The target is ribosomal silencing factor RsfS from Chlorobiaceae.

Target sequence: MKSEHESNEAMVQEIEESELLAQRIAELALEKKCEVVKILDVRGLTSITDFFVIATADSERKAKASADHILDELRTEEGERPLHVEGLDSQHWILLDYVDVVVHLFLPDERRFYDLESLWSDAPTTLVG

Starting nanobody, numbered sequentially along the chain: QVQLQESGGGLVQPGGSLRLSCAASGLTSGINLLSWYRQAPGKERELVATTLSFGIAIQYADSVKGRFTISRDNAKNTVSLQMNSLKPEDTAVYYCNLKSYRDDEPYDYWGQGTQVTVSS

Predicted complex (target, then binder):
């Protein structure tokens, strides 16, 4: 009984860690004035990743600054480094792959064009700001 | 130049299986979405399955969950849709779709489609 109880607590802690990471990333995006910042819970959708964080930056400069802010703060605060980083050169769609959490920073037109939220419409979604 | 070519459609009995393939020539590195859609006569095109670059995330329509599996063959640069336990309502033209961003431009490519017919 004790070993089963401890295993359940460890499972709950792991789920909370990825959700806390997603929440922290959303906060960092809001600090850089990204808009329509959402967290998509994709855990139940046969995905490898637990959460998407999707945010809009209204300019290429803001998208780059927001990506750099997230990268720098997570490295400093959490020791987290992304597995993949894509889109820093174009700055219209930036993807930061933290394995359990994938960050998507879009310019407005690209967010509407790719429409990831419709593709993962079954995911519980939280609007953070 | 990206080109998509679907194959693997055909006539199959209820409960049978088919494997669709989408050969993506000119597929670039970077962020991409590869999806399967289908369209039955008189109905709107609907999403069946989608995958984000490197298999980071996969999504299925509720109607196909547990029966269909999307996968990538890295050696052949193809994306496949394994369709098991097929039902008459799965009858449709199936389309491969690629959305990607490269060279400061968005890309949205569609294949020509492959017919799947599930009937006795």
């Amino acid at each position: 009984m004790k070993s089963e109880h401890e295993s359940n607590e460890a499972m709950v802690q792991e789920i909370e860690e990825s959700e806390l990471l997603a929440q922290r990333i959303a906060e960092l995006a809001l600090e850089k004035k990204c808009e329509v910042v959402k967290i998509l819970d994709v855990r139940g959708l046969t995905s490898i990743t637990d959460f998407f964080v999707i945010a809009t930056a209204d300019s290429e400069r803001k998208a780059k600054a927001s990506a750099d802010h997230i990268l720098d703060e997570l490295r400093t605060e959490e020791g987290e480094r992304p597995l993949h980083v894509e889109g820093l050169d174009s700055q219209h769609w930036i993807l930061l792959d933290y394995v359990d959490v994938v960050v998507h920073l879009f310019l407005p037109d690209e967010r509407r064009f790719y429409d990831l939220e419709s593709l993962w419409s079954d995911a519980p979604t939280t609007l953070v700001g | 130049q990206v080109q998509l070519q679907e194959s693997g459609g055909g006539l199959v009995q209820p409960g049978g299986s088919l494997r669709l393939s989408c050969a993506a020539s000119g597929l670039t590195s970077g962020i991409n979405l590869l999806s399967w859609y289908r369209q039955a006569p008189g109905k709107e095109r609907e999403l069946v399955a989608t995958t984000l670059s490197f298999g980071i995330a996969i999504q299925y329509a509720d109607s196909v969950k547990g029966r269909f599996t999307i996968s990538r063959d890295n050696a052949k640069n193809t994306v496949s849709l394994q369709m098991n336990s097929l039902k008459p309502e799965d009858t449709a033209v199936y389309y491969c779709n690629l959305k990607s961003y490269r060279d400061d431009e968005p890309y949205d490519y569609w294949g020509q489609g492959t017919q799947v017919t599930v009937s006795s």

Nothing here was tested at the bench: all structures and changes in binding are computed predictions.

## Design 1

S29F/N32D/S100G scores below the starting nanobody, which remains the incumbent. In CDR3, S100 makes a backbone hydrogen bond to target Y114, whereas G100 only grazes target F113 and Y114. The CDR1 mutations add little: position 29 has no steady contact either way, and D32 just brushes target W93 and Y114. The lost bond may matter, but the three mutations cannot be separated.

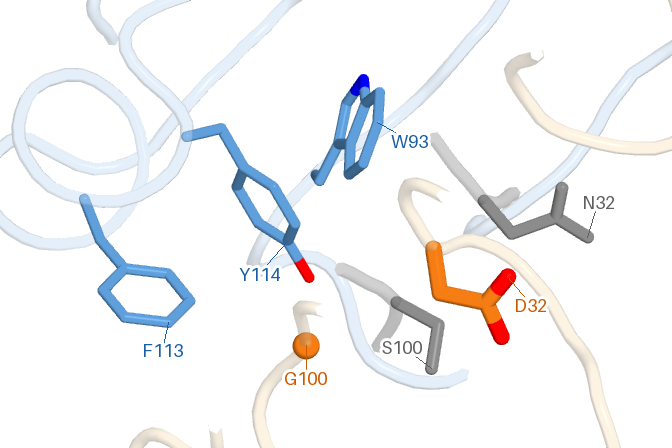
S100G and N32D near target W93, F113 and Y114, with old side chains in gray, new ones in orange and target residues in blue. Only one of the repeated predictions is pictured each time, with dashes for its possible hydrogen bonds; the text goes by what most predictions agree on, which may be fewer bonds.

## Design 2

L33S is strongly disfavored by the calculation. This CDR1 leucine rests against target L116, L119 and W120, and with serine the model cannot place the nanobody confidently. A small polar side chain probably leaves this hydrophobic patch uncovered.

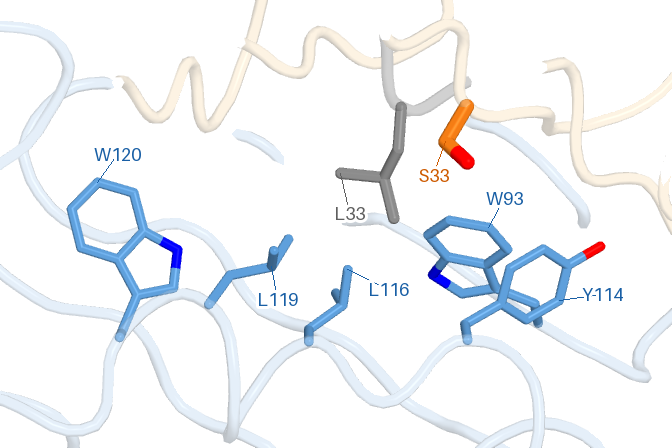
L33S with target W93, Y114, L116, L119 and W120.

## Design 3

With P106N, predicted affinity is much higher, and this design becomes the incumbent. The CDR3 proline packs only against target F113. Asparagine keeps that contact, adds packing against target E110 and Y114, and hydrogen bonds to both. Its compact amide can donate and accept hydrogen bonds, which likely suits a site that mixes an acid with aromatic rings.

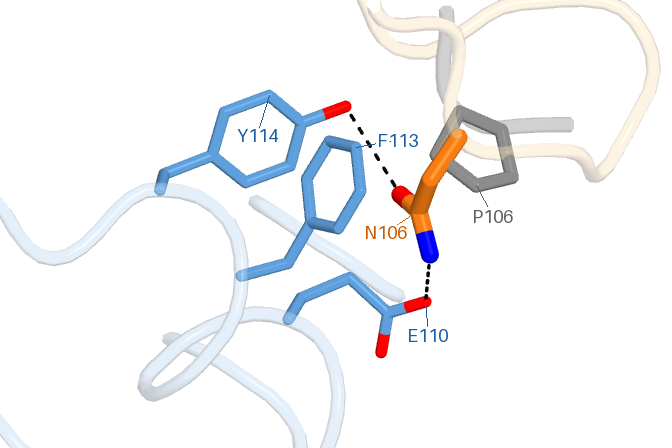
P106N with target E110, F113 and Y114.

## Design 4

G30I/T50D/Y107F is far less likely to bind, by the model, and yields no reliable pose. In the incumbent, G30 in CDR1 only skims target E86, and Y107 in CDR3 skims target F113 and Y114. T50 in CDR2, however, packs against target W120. Putting a charge on that hydrophobic surface makes T50D the natural suspect, though it is not tested alone.

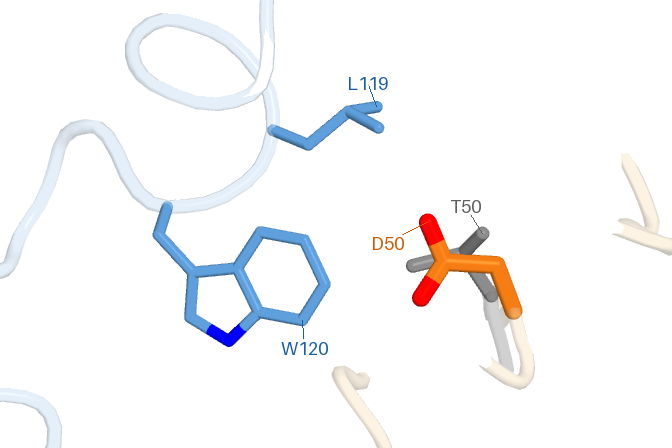
T50D near target L119 and W120, with the variant laid onto the earlier design's pose.

## Design 5

The modelled interaction gets much weaker with I56L/A57T/N106Y. In CDR2, L56 keeps target L95 and D97 and reaches H84, but gives up the contact with V102 and the backbone bond to T49. The nanobody's T57 meets target F52 and W120 just as alanine does. Y106 still packs against target E110 and F113 but makes neither of asparagine's hydrogen bonds, and the bond from S100 to target Y114 also disappears. These lost bonds plausibly contribute to the drop.

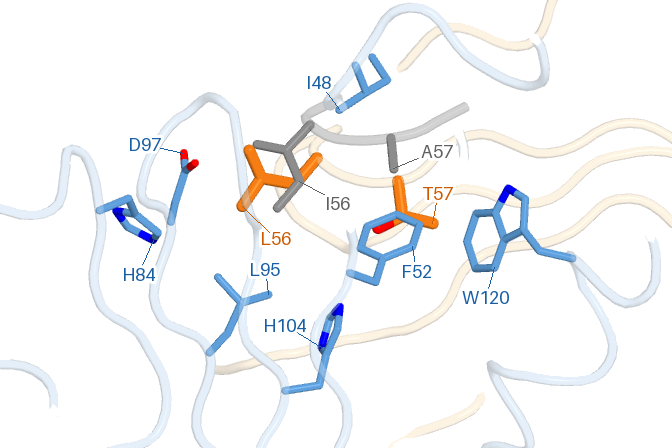
I56L and A57T with target F52, H84, L95, D97 and W120.

## Design 6

S29F/S100G/N106P scores below the incumbent. The nanobody's F29 again finds no steady partner. G100 keeps the backbone bond to target Y114 this time, so glycine does not necessarily break it. The clearest change is at 106, where proline retains only target F113 and loses the bonds to E110 and Y114, consistent with design 3.

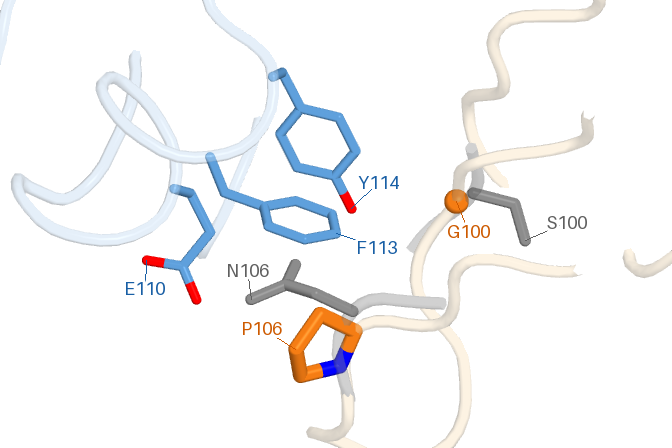
N106P and S100G with target E110, F113 and Y114.

## Design 7

N106R lowers predicted affinity sharply. Arginine forms salt bridges with target D109 and E110 and packs against E110 and F113, but loses all contact with Y114. Charge pairing evidently does not replace what asparagine provides, perhaps because exposed salt bridges gain little over solvation and the long side chain fits less closely.

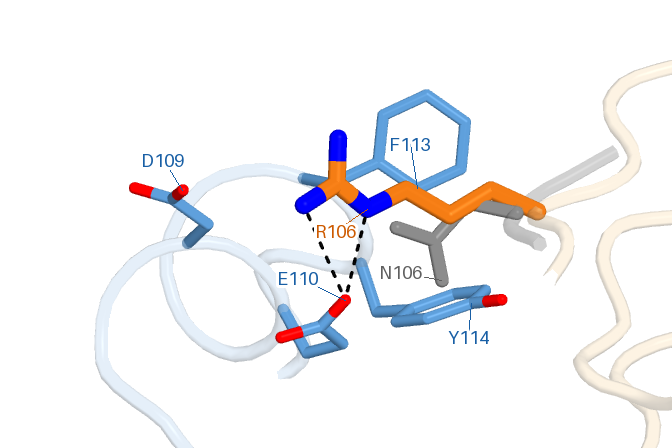
N106R with target D109, E110, F113 and Y114.

## Design 8

The calculation strongly disfavors L33F/S100M/D108V. In CDR1, F33 meets the same target residues as leucine now does: W93, Y114, L116 and L119. In CDR3, M100 keeps the backbone bond to target Y114, and V108 packs against target F113, which aspartate only grazes. These contacts do not explain the drop. The larger ring may crowd the site around 33, but that is a guess.

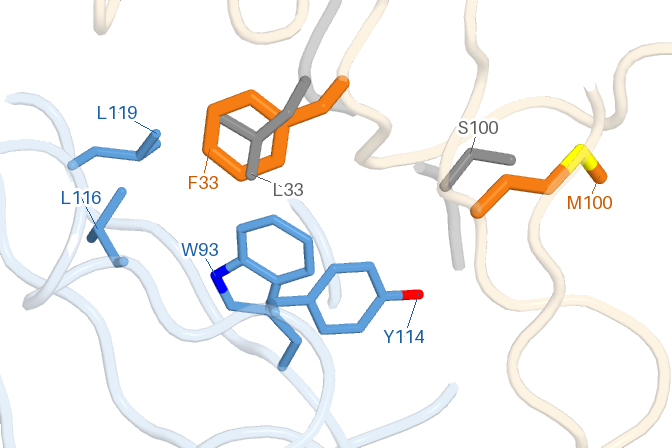
L33F and S100M with target W93, Y114, L116 and L119.

## Design 9

S100L/Y101I strengthens the modelled interaction, and both mutations are carried forward. These CDR3 positions each keep a backbone hydrogen bond to target Y114. Y101 packs against target S90, H92 and E110, while the smaller isoleucine keeps only H92, which the nanobody's D104 now also meets. The gain is not obvious from the contacts. Aliphatic side chains may help the loop settle, but neither mutation can be credited alone.

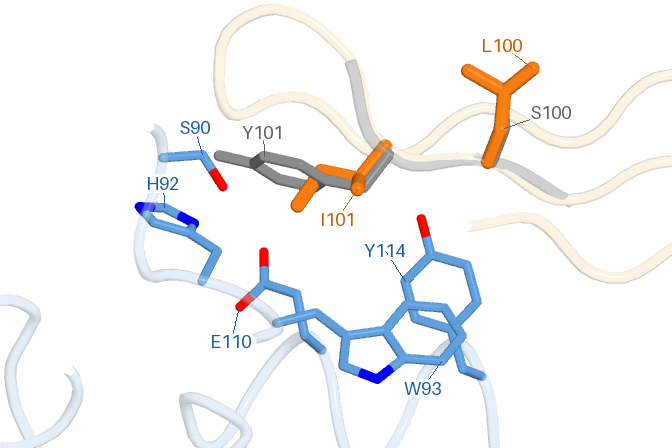
Y101I and S100L with target S90, H92, W93, E110 and Y114.

## Design 10

Predicted affinity is lower for I31L/L52I/N106P, and the pose shifts. In CDR1, L31 keeps isoleucine's contacts with target E86, W93 and L95. In CDR2, I52 holds target W93 but trades L95 and H104 for L116. The nanobody gains a backbone bond to target T46 and loses those to T49 and Y114. Proline at 106 again removes asparagine's hydrogen bonds, making it the likeliest cause.

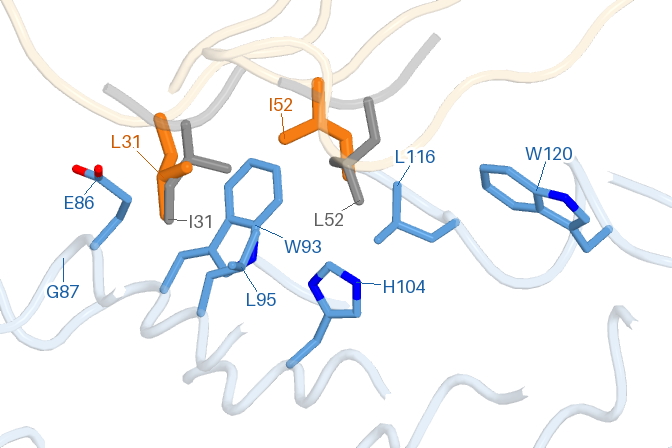
I31L and L52I with target E86, W93, L95, H104, L116 and W120.

## Design 11

I58T scores level with the incumbent and is not kept. The CDR2 isoleucine lightly touches target T46, S47 and W120. With threonine, backbone hydrogen bonds form to T46 and W120, and framework K65 makes a salt bridge with target D122. These extra polar contacts bring no predicted gain, possibly because they merely replace bonds to water.

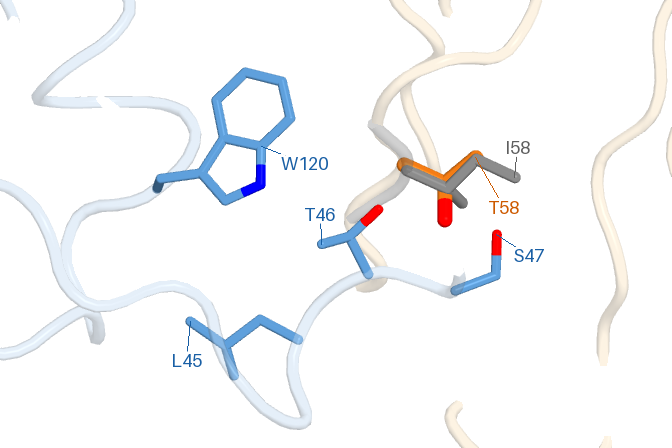
I58T with target L45, T46, S47 and W120.

## Design 12

R102E leaves predicted affinity essentially unchanged, so the incumbent stays. Neither side chain at this CDR3 position has a steady contact with the target, which probably explains why reversing the charge is tolerated.

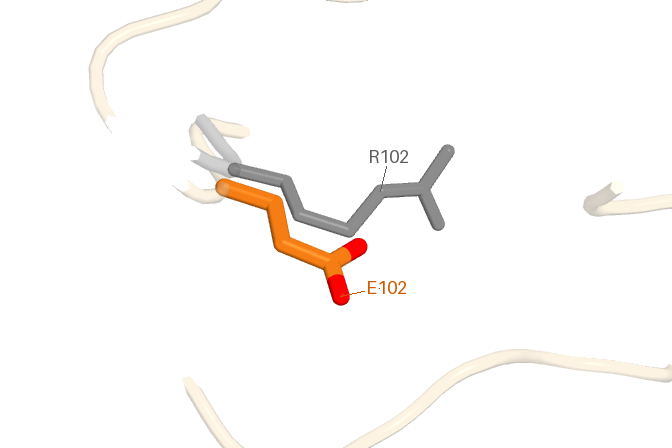
R102E, with no target residue close enough to be drawn.

## Design 13

I31L/I58T is neither favored nor disfavored by the calculation, and is set aside. The nanobody's L31 covers the same target E86, W93 and L95 as isoleucine. T58 makes a backbone bond to target T46, while I56 loses its bond to target T49 and L33 loses target W93. Since I58T alone is neutral, I31L appears roughly neutral too.

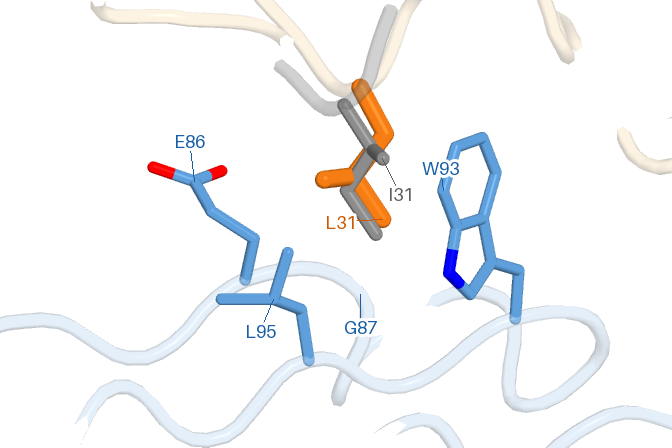
I31L with target E86, G87, W93 and L95.

## Design 14

G30N/I31L/L52I scores above the incumbent and replaces it. In CDR1, N30 only skims target E86, as glycine does, and L31 keeps its partners. I52 in CDR2 leaves target L95 and H104 to pack against W93, L116 and W120, where its branched side chain may fit better. The nanobody's backbone bond to target T49 gives way to one from I58 to T46, and I101 gains packing against target Y114 as N106 loses it.

Design 10 shares two of these mutations, so the contrast supports keeping N106, although G30N also differs and could contribute.

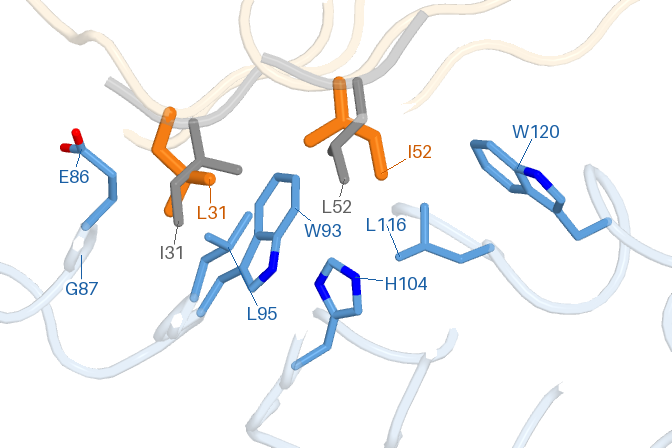
L52I and I31L with target E86, W93, L95, H104, L116 and W120.

## Design 15

I56Q/I101L/D104S is less likely to bind, by the model. I56 in CDR2 packs against target L95 and V102, whereas glutamine only brushes target I48, H84, D97 and V102. In CDR3, L101 keeps target H92, W93 and the backbone bond to Y114 but no longer packs against Y114. S104 sits closer to target H92 than aspartate does. Lost hydrophobic packing at 56 or 101 is a reasonable explanation.

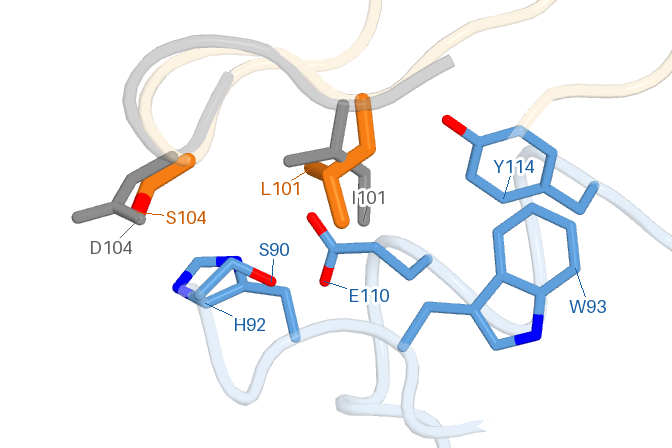
I101L and D104S with target S90, H92, W93, E110 and Y114.

## The resulting nanobody

Design 14 is the best overall. It carries G30N/I31L/L52I/S100L/Y101I/P106N, has a confidently modelled interface, and has much higher predicted affinity than the start.

Final sequence: QVQLQESGGGLVQPGGSLRLSCAASGLTSNLNLLSWYRQAPGKERELVATTISFGIAIQYADSVKGRFTISRDNAKNTVSLQMNSLKPEDTAVYYCNLKLIRDDENYDYWGQGTQVTVSS

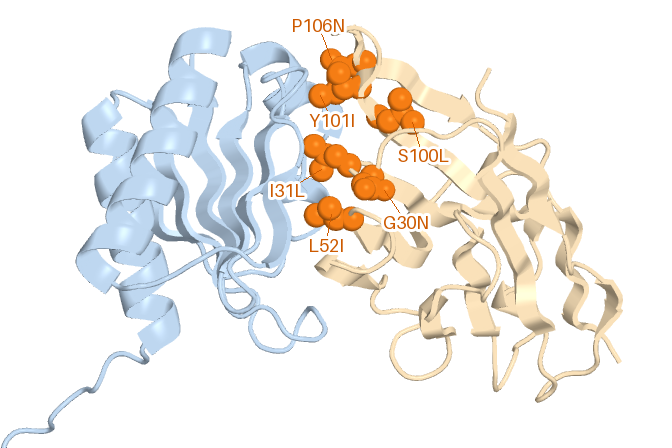
The whole final complex, with the target in pale blue, the nanobody in pale orange and the side chains that differ from the start as orange spheres.

## What the target wants

The predictions favor aliphatic side chains over the target's hydrophobic surface. The nanobody's L33 covers target Y114, L116 and L119, and I52 covers W93, L116 and W120. Leucine or isoleucine at 31 suits target W93 and L95, and I56 meets L95 and V102. The nanobody's T50, A57 and Q59 surround target W120.

In CDR3, the predictions most clearly favor asparagine at 106, hydrogen bonded to target E110 and Y114 and packed against F113. They also favor L100 and I101 as a pair, with their backbones bonded to target Y114. Nanobody positions 58 and 102 tolerate the substitutions tried.

The calculation argues against serine at nanobody position 33 and proline or arginine at 106. F33, D50, L56, Q56 and Y106 also warrant caution, though each appears only alongside other mutations. An added salt bridge or hydrogen bond does not by itself raise predicted affinity against this target.